Q: The target is a tetratricopeptide repeat protein from Phycisphaerae: MSERIEQLQKLLETDPNDPFCLYGLAQEYGKEDDHEQAVAWYDRTLEADANYCYAYYHKAKSLDELDRTEEARETLERGIERAQAVGDEKALGELAGYLDALT

The starting design is an antibody Fv with a heavy chain (HC) and a light chain (LC), each numbered sequentially: VH: QVQLQQSGAEVKKPGESLKISCKGSGYSRTGGSIGWVRQMPGKGLEWMGIIWRRAGIIRYSPSFQGQVTISADKSISTAYMQWSSLKASDTAMYYCARMSYYFGPGDYGPSILAYDIWGQGTMVTVSS VL: DIQMTQSPSTLSASVGDRVTITCRASQSIDDNLAWYQQKPGKAPKLLIYQASNLQSGVPSRFSGSESGTEFTLTISSLQPDDFATYYCQQVYDVKHTFGQGTKLEIK

Predicted starting complex, target first:
Amino acid sequence: MSERIEQLQKLLETDPNDPFCLYGLAQEYGKEDDHEQAVAWYDRTLEADANYCYAYYHKAKSLDELDRTEEARETLERGIERAQAVGDEKALGELAGYLDALT
Amino acid sequence: QVQLQQSGAEVKKPGESLKISCKGSGYSRTGGSIGWVRQMPGKGLEWMGIIWRRAGIIRYSPSFQGQVTISADKSISTAYMQWSSLKASDTAMYYCARMSYYFGPGDYGPSILAYDIWGQGTMVTVSS
Amino acid sequence: DIQMTQSPSTLSASVGDRVTITCRASQSIDDNLAWYQQKPGKAPKLLIYQASNLQSGVPSRFSGSESGTEFTLTISSLQPDDFATYYCQQVYDVKHTFGQGTKLEIK
């Protein structure tokens, strides 16, 4: 886990805006239950690629774990918009399903 | 207890309109998305479409696109299916079912979906 | 669109038999597959979600597995209550396609 974070950080030294690495880092912090850091790195992912649909899903999950439920809802709504715009029907169903399940 | 209660059986003539309902109750009357499934007499299950009630998103099977309308009320506790002009071939059992969101293990993959709660069915008979 | 091909259409078996029912997807759907049981005059009942996870209250003689795009429902020792029709369903995309069903009959 911490070894994985170090590996991703090293890769980011070469390409600081690689959305795959940024997303991977966010995922690793989430696995460590560090949801504040996870949210921050999902935000960095979305700055690099606003169409990274699963970043909205997992950001919302981390926000929900932090009891920031309204922010989670807003994040899912943004993800739904982007999934529709790019035609990602699989991500759309998962984002919409999570929105229905939230609170 | 989460339950789906469907409206009663209908006997109709070709050309008539119809709106059937699926009302959720229990711990989360709005939890999960509502799918609709047709079963013609002696035949298998056919997925017709789904509504994600909070997002207001509706998707249809290609076979049913333009043939029926799926909707929900403002409170999102009741989902509907309607026909503007019934045909004899619409004679079937119609189920609604809740697509629920399962919390998977700590893996960060998409959440698990399945139709875990089913309504009792609404029999629709269309005959001249 | 994703097609689900279920086989066999009808299966005759005896109490105590091990039976398998197969469902094949026209493309990769990961583990986004559910299995349902339906008895005459009743709504379908969820048995298995996520290809291999047993729904609460479903007997342990039921199991699900996957290999690539092929999914298998297994009943390890058939009981009288298991004679029914079985359906697979993909829930990978927004169009949640069913297989055509397998009727399991007493031999």

How does it sit?

A: Structures and outcomes here are computed, not measured. HC Ser33, Arg53 and Arg54 hydrogen-bond to target Asp100, while HC Trp52 and Tyr101 lie along the same helix. HC Arg59 forms a salt bridge with target Glu89, and HC Tyr108 reaches target Gln27 and His58.

Q: HC Ser33 hydrogen-bonds to target Asp100, and LC Tyr92 rests against target Lys90. What impact do HC Ser33Pro and LC Tyr92Phe have together?

A: Strongly negative, by prediction. No reliable pose emerges. Both changes remove a hydroxyl, but neither can be blamed alone.

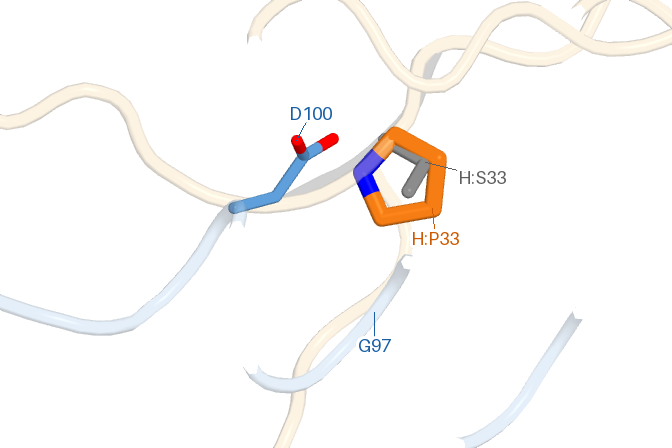
HC Ser33Pro near target Gly97 and Asp100, with the old side chain gray, the new orange and target residues blue. These views use one predicted model apiece and draw its polar contacts as dashes; the text follows the consensus of the predictions, so the two can differ.

Q: HC Trp52 lies against target Gly93, Ala96 and Asp100. Is Trp52Tyr better, worse or equivalent?

A: A far better predicted binder, and now the running best. Tyrosine covers target Gly93, Ala96 and Gly97, suggesting that its smaller ring fits this flat helical patch. HC Phe103 also gains contact with target Lys61, while HC Tyr108 stops packing on target His58.

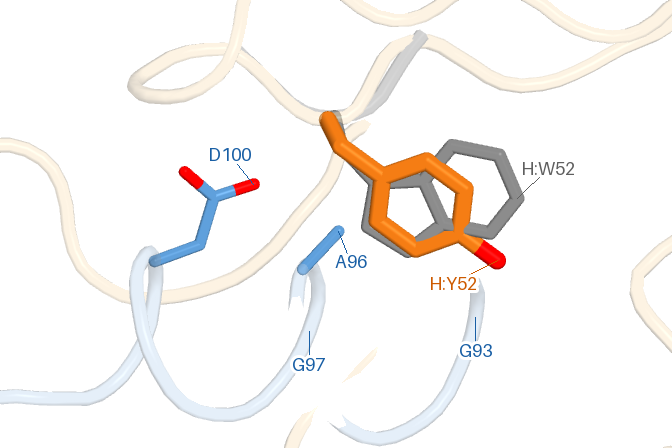
HC Trp52Tyr beside target Gly93, Ala96, Gly97 and Asp100.

Q: Does HC Ser33Lys, replacing the serine bonded to target Asp100, help or hurt?

A: It is predicted to hurt badly, leaving no credible pose. Despite its complementary charge, lysine may be too long here.

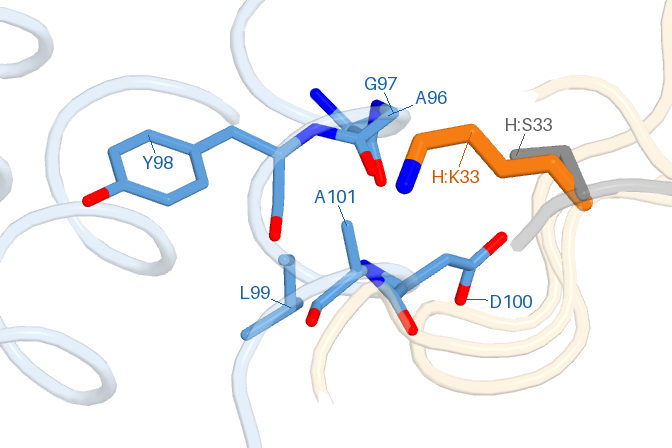
HC Ser33Lys laid onto the earlier pose, beside target Ala96 through Ala101.

Q: HC Gly31 grazes target Asp100, while HC Arg54 lies against target Leu99 and Asp100. Are Gly31Arg and Arg54Trp beneficial together?

A: No, the model finds them detrimental. Arg31 bonds to target Ala101's backbone and Trp54 adds target Thr103, but HC Pro110 loses its packing on target Glu94. The added bulk may shift the fit.

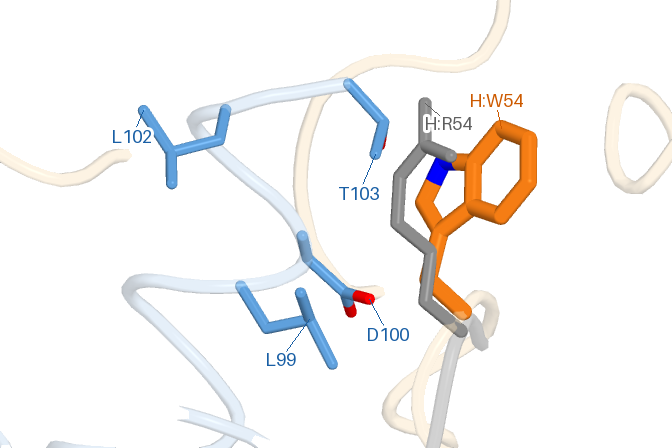
HC Arg54Trp with target Leu99, Asp100, Leu102 and Thr103.

Q: LC Tyr92 leans on target Lys90. What follows from Tyr92Leu?

A: Decline, predicted to be steep. Leucine still touches that lysine, so the contacts do not explain it.

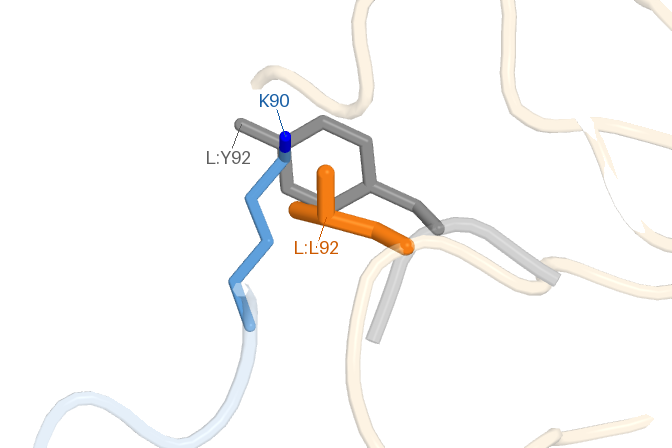
LC Tyr92Leu beside target Lys90.

Q: HC Ser111 hydrogen-bonds to target Tyr57 through both side chain and backbone. How would you describe the impact of Ser111Asn?

A: Negligible, most likely, so the running best stays. The backbone bond survives and HC Tyr108 gains contact with target Gln27. The side-chain bond appears dispensable.

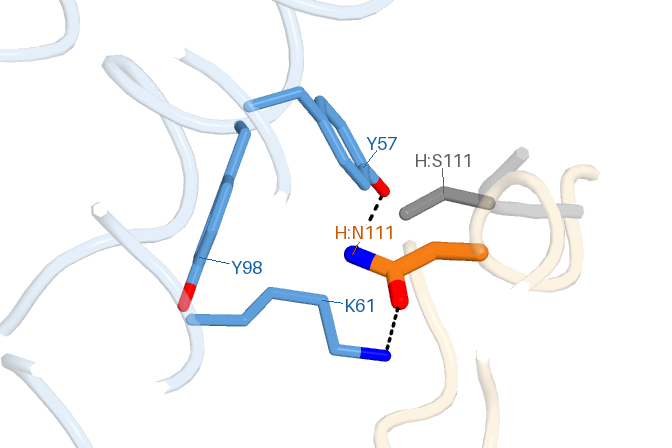
HC Ser111Asn near target Tyr57, Lys61 and Tyr98.

Q: HC Tyr52 covers target Gly93, Ala96 and Gly97. How do you rate Tyr52Asn?

A: A much worse predicted binder, without a dependable pose. A small amide probably cannot replace the ring's broad surface.

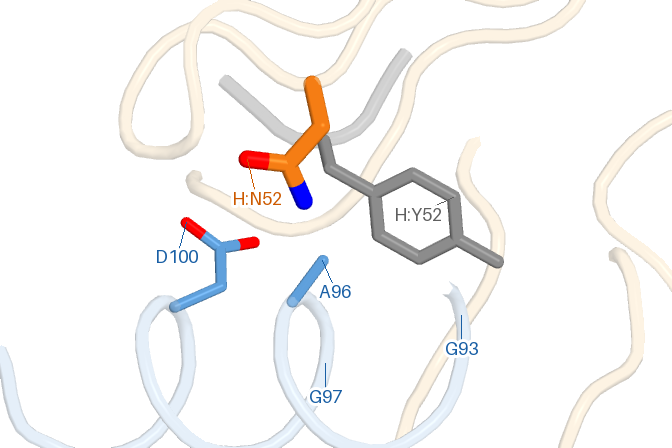
HC Tyr52Asn beside target Gly93, Ala96, Gly97 and Asp100.

Q: LC Asp30 has no steady contact, and LC Val94 touches target Glu89. Do Asp30Glu and Val94Thr help or hurt?

A: They are predicted to help, and both carry forward. Glu30 only brushes target Lys90, while Thr94 hydrogen-bonds to target Glu89. Offering a hydroxyl to a carboxylate is a plausible reason, though neither change is tested alone.

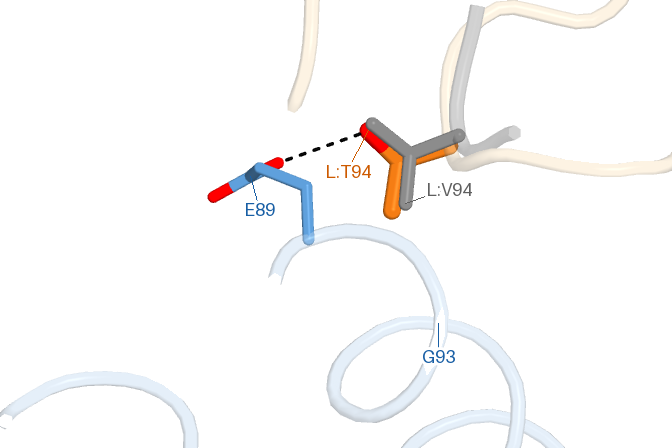
LC Val94Thr near target Glu89 and Gly93.

Q: HC Gly32 bonds backbone to backbone with target Asp100, and HC Gly109 skims target Tyr57 and His58. Can Gly32Phe with Gly109Ser be called beneficial?

A: No, the pair is computed to be detrimental. Phe32 loses the bond and Ser109 makes no steady contact. Either side chain could disturb a loop shape that glycine allows.

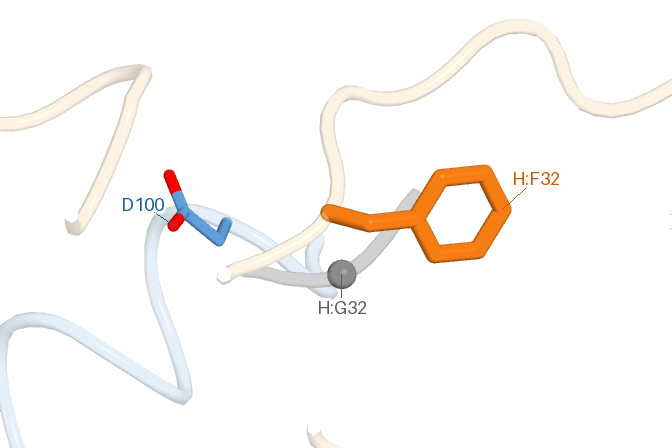
HC Gly32Phe beside target Asp100.

Q: HC Ser33 bonds to target Asp100, and HC Arg59 pairs with target Glu89. What is your verdict on Ser33Arg with Arg59Tyr?

A: Decline, a severe one in the prediction, with no trustworthy pose. Crowding at position 33 or losing the salt bridge could each contribute.

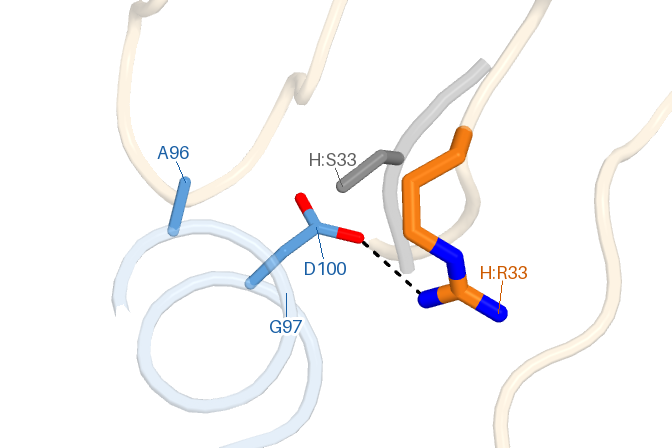
HC Ser33Arg near target Ala96, Gly97 and Asp100.

Q: On HC, Tyr52 covers target Gly93, Ala96 and Gly97, and Tyr101 spans target Tyr57 and the helix from Gly93 to Ala101. HC Phe103 touches target Lys61 and Tyr98, and HC Asp107's backbone bonds to that lysine. What is the impact of Tyr52His, Tyr101Trp, Phe103Tyr and Asp107Ile?

A: Very negative, most likely. His52 keeps only target Ala96, Trp101 leaves target Gly97 and reaches Lys61, Tyr103 loses target Tyr98, and Ile107 loses the backbone bond. Poorer coverage of the helix may outweigh small gains nearby.

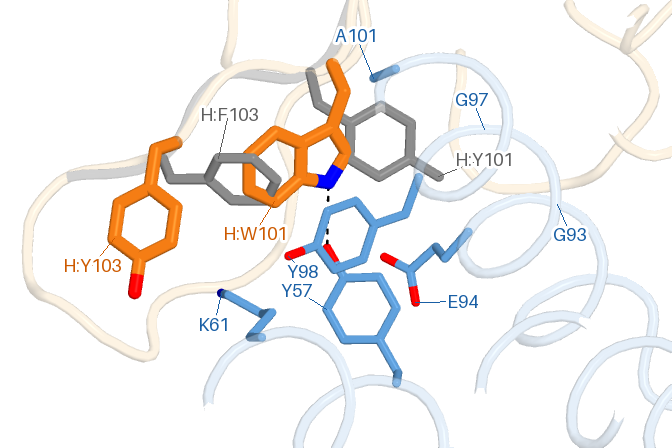
HC Tyr101Trp and Phe103Tyr around target Tyr57, Lys61, Gly97 and Tyr98.

Q: LC Asn32 makes no lasting contact. Is Asn32Tyr better, worse or equivalent?

A: Better, as modelled, and it joins the running best. Tyrosine packs against and hydrogen-bonds to target Lys90 and Glu94, although HC Tyr101 lets go of that glutamate. The longer side chain apparently bridges a gap.

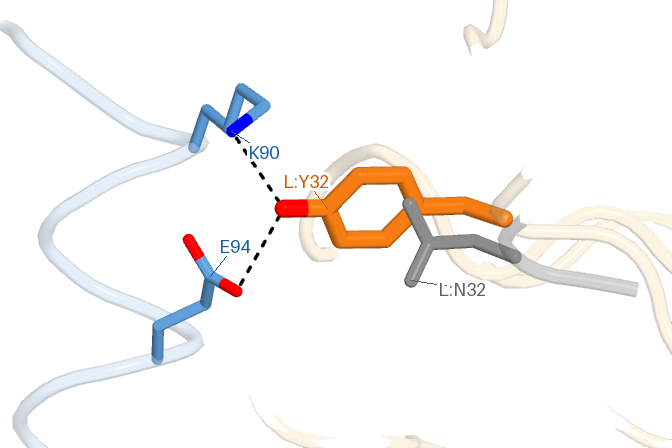
LC Asn32Tyr with target Lys90 and Glu94.

Q: HC Gly31 and Gly32 now lightly touch target Asp100, with Gly32 also near target Ala101. Do Gly31Pro and Gly32Ala help or hurt?

A: They hurt, according to the prediction. Ala32 packs against target Asp100, but Pro31 has no steady contact and HC Tyr101 loses target Ala101. A stiffer loop may fit less well.

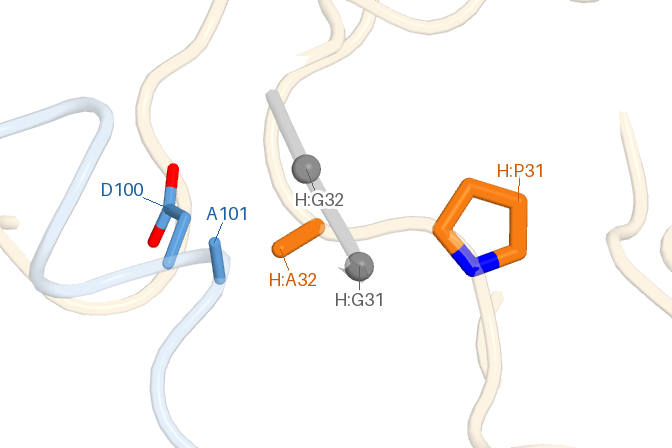
HC Gly31Pro and Gly32Ala near target Asp100 and Ala101.

Q: HC Tyr52 still covers target Gly93, Ala96 and Gly97. Is Tyr52Asn beneficial in the current running best?

A: No, it is again predicted to be highly detrimental, with no convincing pose. The LC gains apparently cannot compensate for the ring.

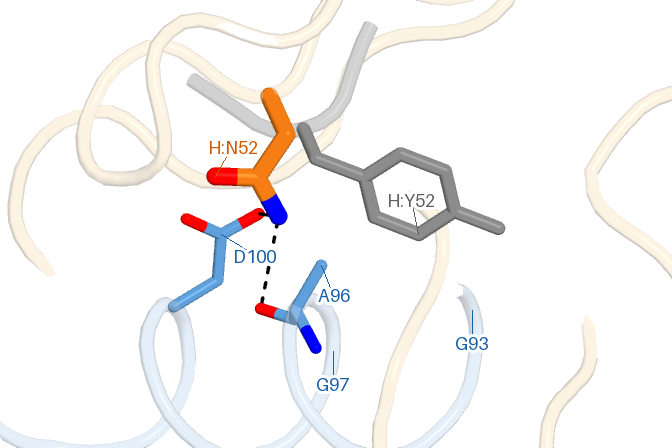
HC Tyr52Asn near target Gly93, Ala96, Gly97 and Asp100.

Q: HC Tyr101 bonds to target Tyr57 and rests on target Gly97, Tyr98 and Ala101. HC Asp107, LC Asp93 and LC Lys95 lack steady contacts. What comes of HC Tyr101Phe and Asp107Ser with LC Asp93Asn and Lys95Arg?

A: Improvement, by prediction, and all are kept. Phe101 trades target Tyr57 for Glu94, LC Asn93 and Thr94 pack against target Glu89, Ser107 grazes target Lys61, and Arg95 stays unengaged. Removing negative charge near an acidic target may help, but the credit cannot be divided.

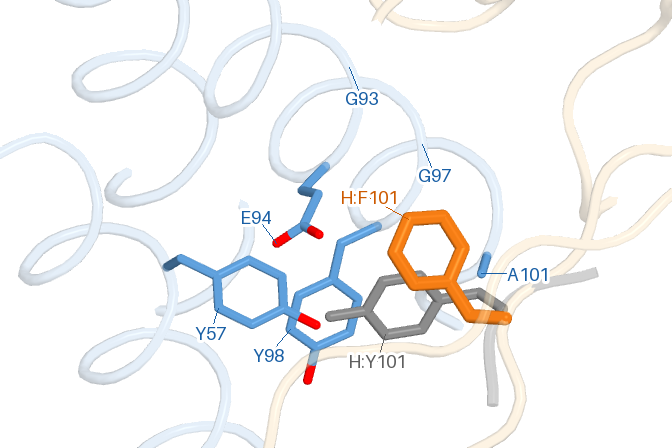
HC Tyr101Phe among target Tyr57, Glu94, Gly97, Tyr98 and Ala101.

Q: HC Gly32 again shares a backbone bond with target Asp100. What impact does Gly32Ser have?

A: Negative, most likely. The bond disappears, though HC Ala55 gains target Ala96, and HC Ile57 and LC Thr94 gain target Leu92. Even a small side chain seems to disturb this loop's approach.

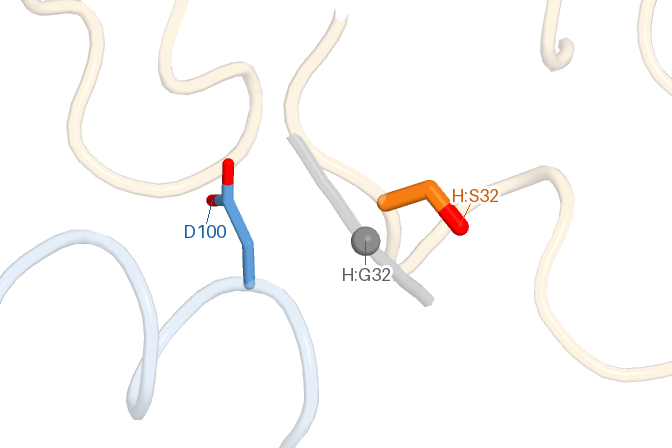
HC Gly32Ser beside target Asp100.

Q: HC Pro110 just brushes target Tyr57 and Glu94. How does Pro110Ser compare?

A: Equivalent in predicted binding, and not adopted. Serine only grazes target Tyr57, so little seems to depend on this side chain.

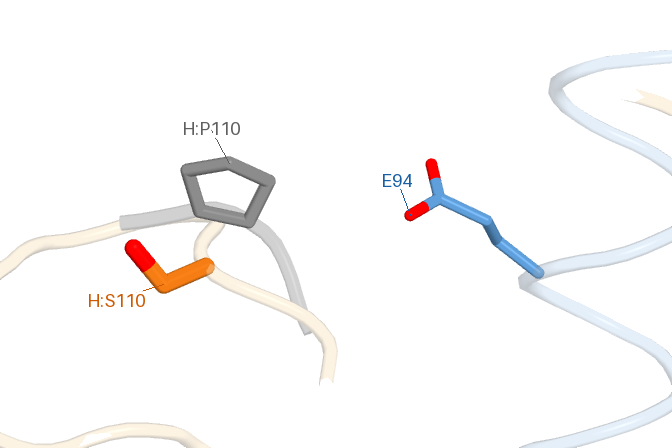
HC Pro110Ser near target Glu94.

Q: HC Ser33 bonds to target Asp100, and HC Arg54 to the backbone of target Leu99 and Leu102, close to target Arg73's like charge. HC Ala55 skims target Ile80 and Ala96, and LC Tyr32 holds target Lys90 and Glu94. Do HC Ser33Tyr, Arg54Trp and Ala55Val with LC Tyr32Glu help or hurt?

A: They are expected to hurt greatly, and no reliable pose remains. Crowding around target Asp100 and placing a negative charge beside target Glu94 are both possible causes.

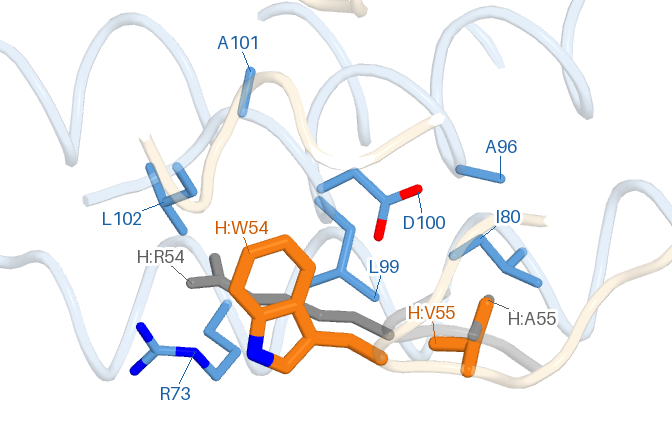
HC Arg54Trp and Ala55Val laid onto the earlier pose, near target Arg73, Ile80, Leu99 and Asp100.

Q: Which design is best overall?

A: It carries HC Trp52Tyr, Tyr101Phe and Asp107Ser with LC Asp30Glu, Asn32Tyr, Asp93Asn, Val94Thr and Lys95Arg, and is predicted to bind far better than the start: VH: QVQLQQSGAEVKKPGESLKISCKGSGYSRTGGSIGWVRQMPGKGLEWMGIIYRRAGIIRYSPSFQGQVTISADKSISTAYMQWSSLKASDTAMYYCARMSFYFGPGSYGPSILAYDIWGQGTMVTVSS VL: DIQMTQSPSTLSASVGDRVTITCRASQSIEDYLAWYQQKPGKAPKLLIYQASNLQSGVPSRFSGSESGTEFTLTISSLQPDDFATYYCQQVYNTRHTFGQGTKLEIK

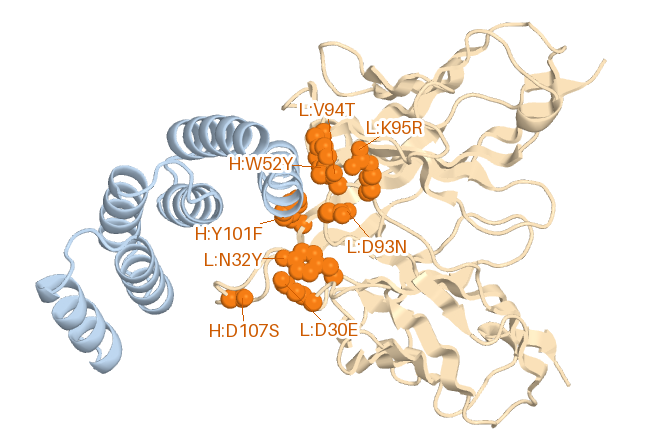
The final complex, with the target pale blue, the binder pale orange and changed side chains as orange spheres.

Q: What does this target want from a binder?

A: The predictions favor aromatic rings over the helix face around target Gly93, Ala96 and Gly97, with tyrosine at HC 52 and phenylalanine at HC 101. Around target Asp100, they favor small HC Gly32 and Ser33, alongside backbone bonds from HC Arg53 and Arg54. Target Lys90 and Glu94 suit LC Tyr32, with LC Tyr92 also against the lysine, while target Glu89 suits hydrogen-bond donors such as HC Arg59 and LC Thr94. HC Phe103 and Tyr108 extend the interface to target Lys61 and His58, and HC 110 and 111 tolerate the small polar replacements tried. The predictions argue against adding a side chain at HC 32, enlarging HC 33, or giving up the ring at HC 52 or LC 92.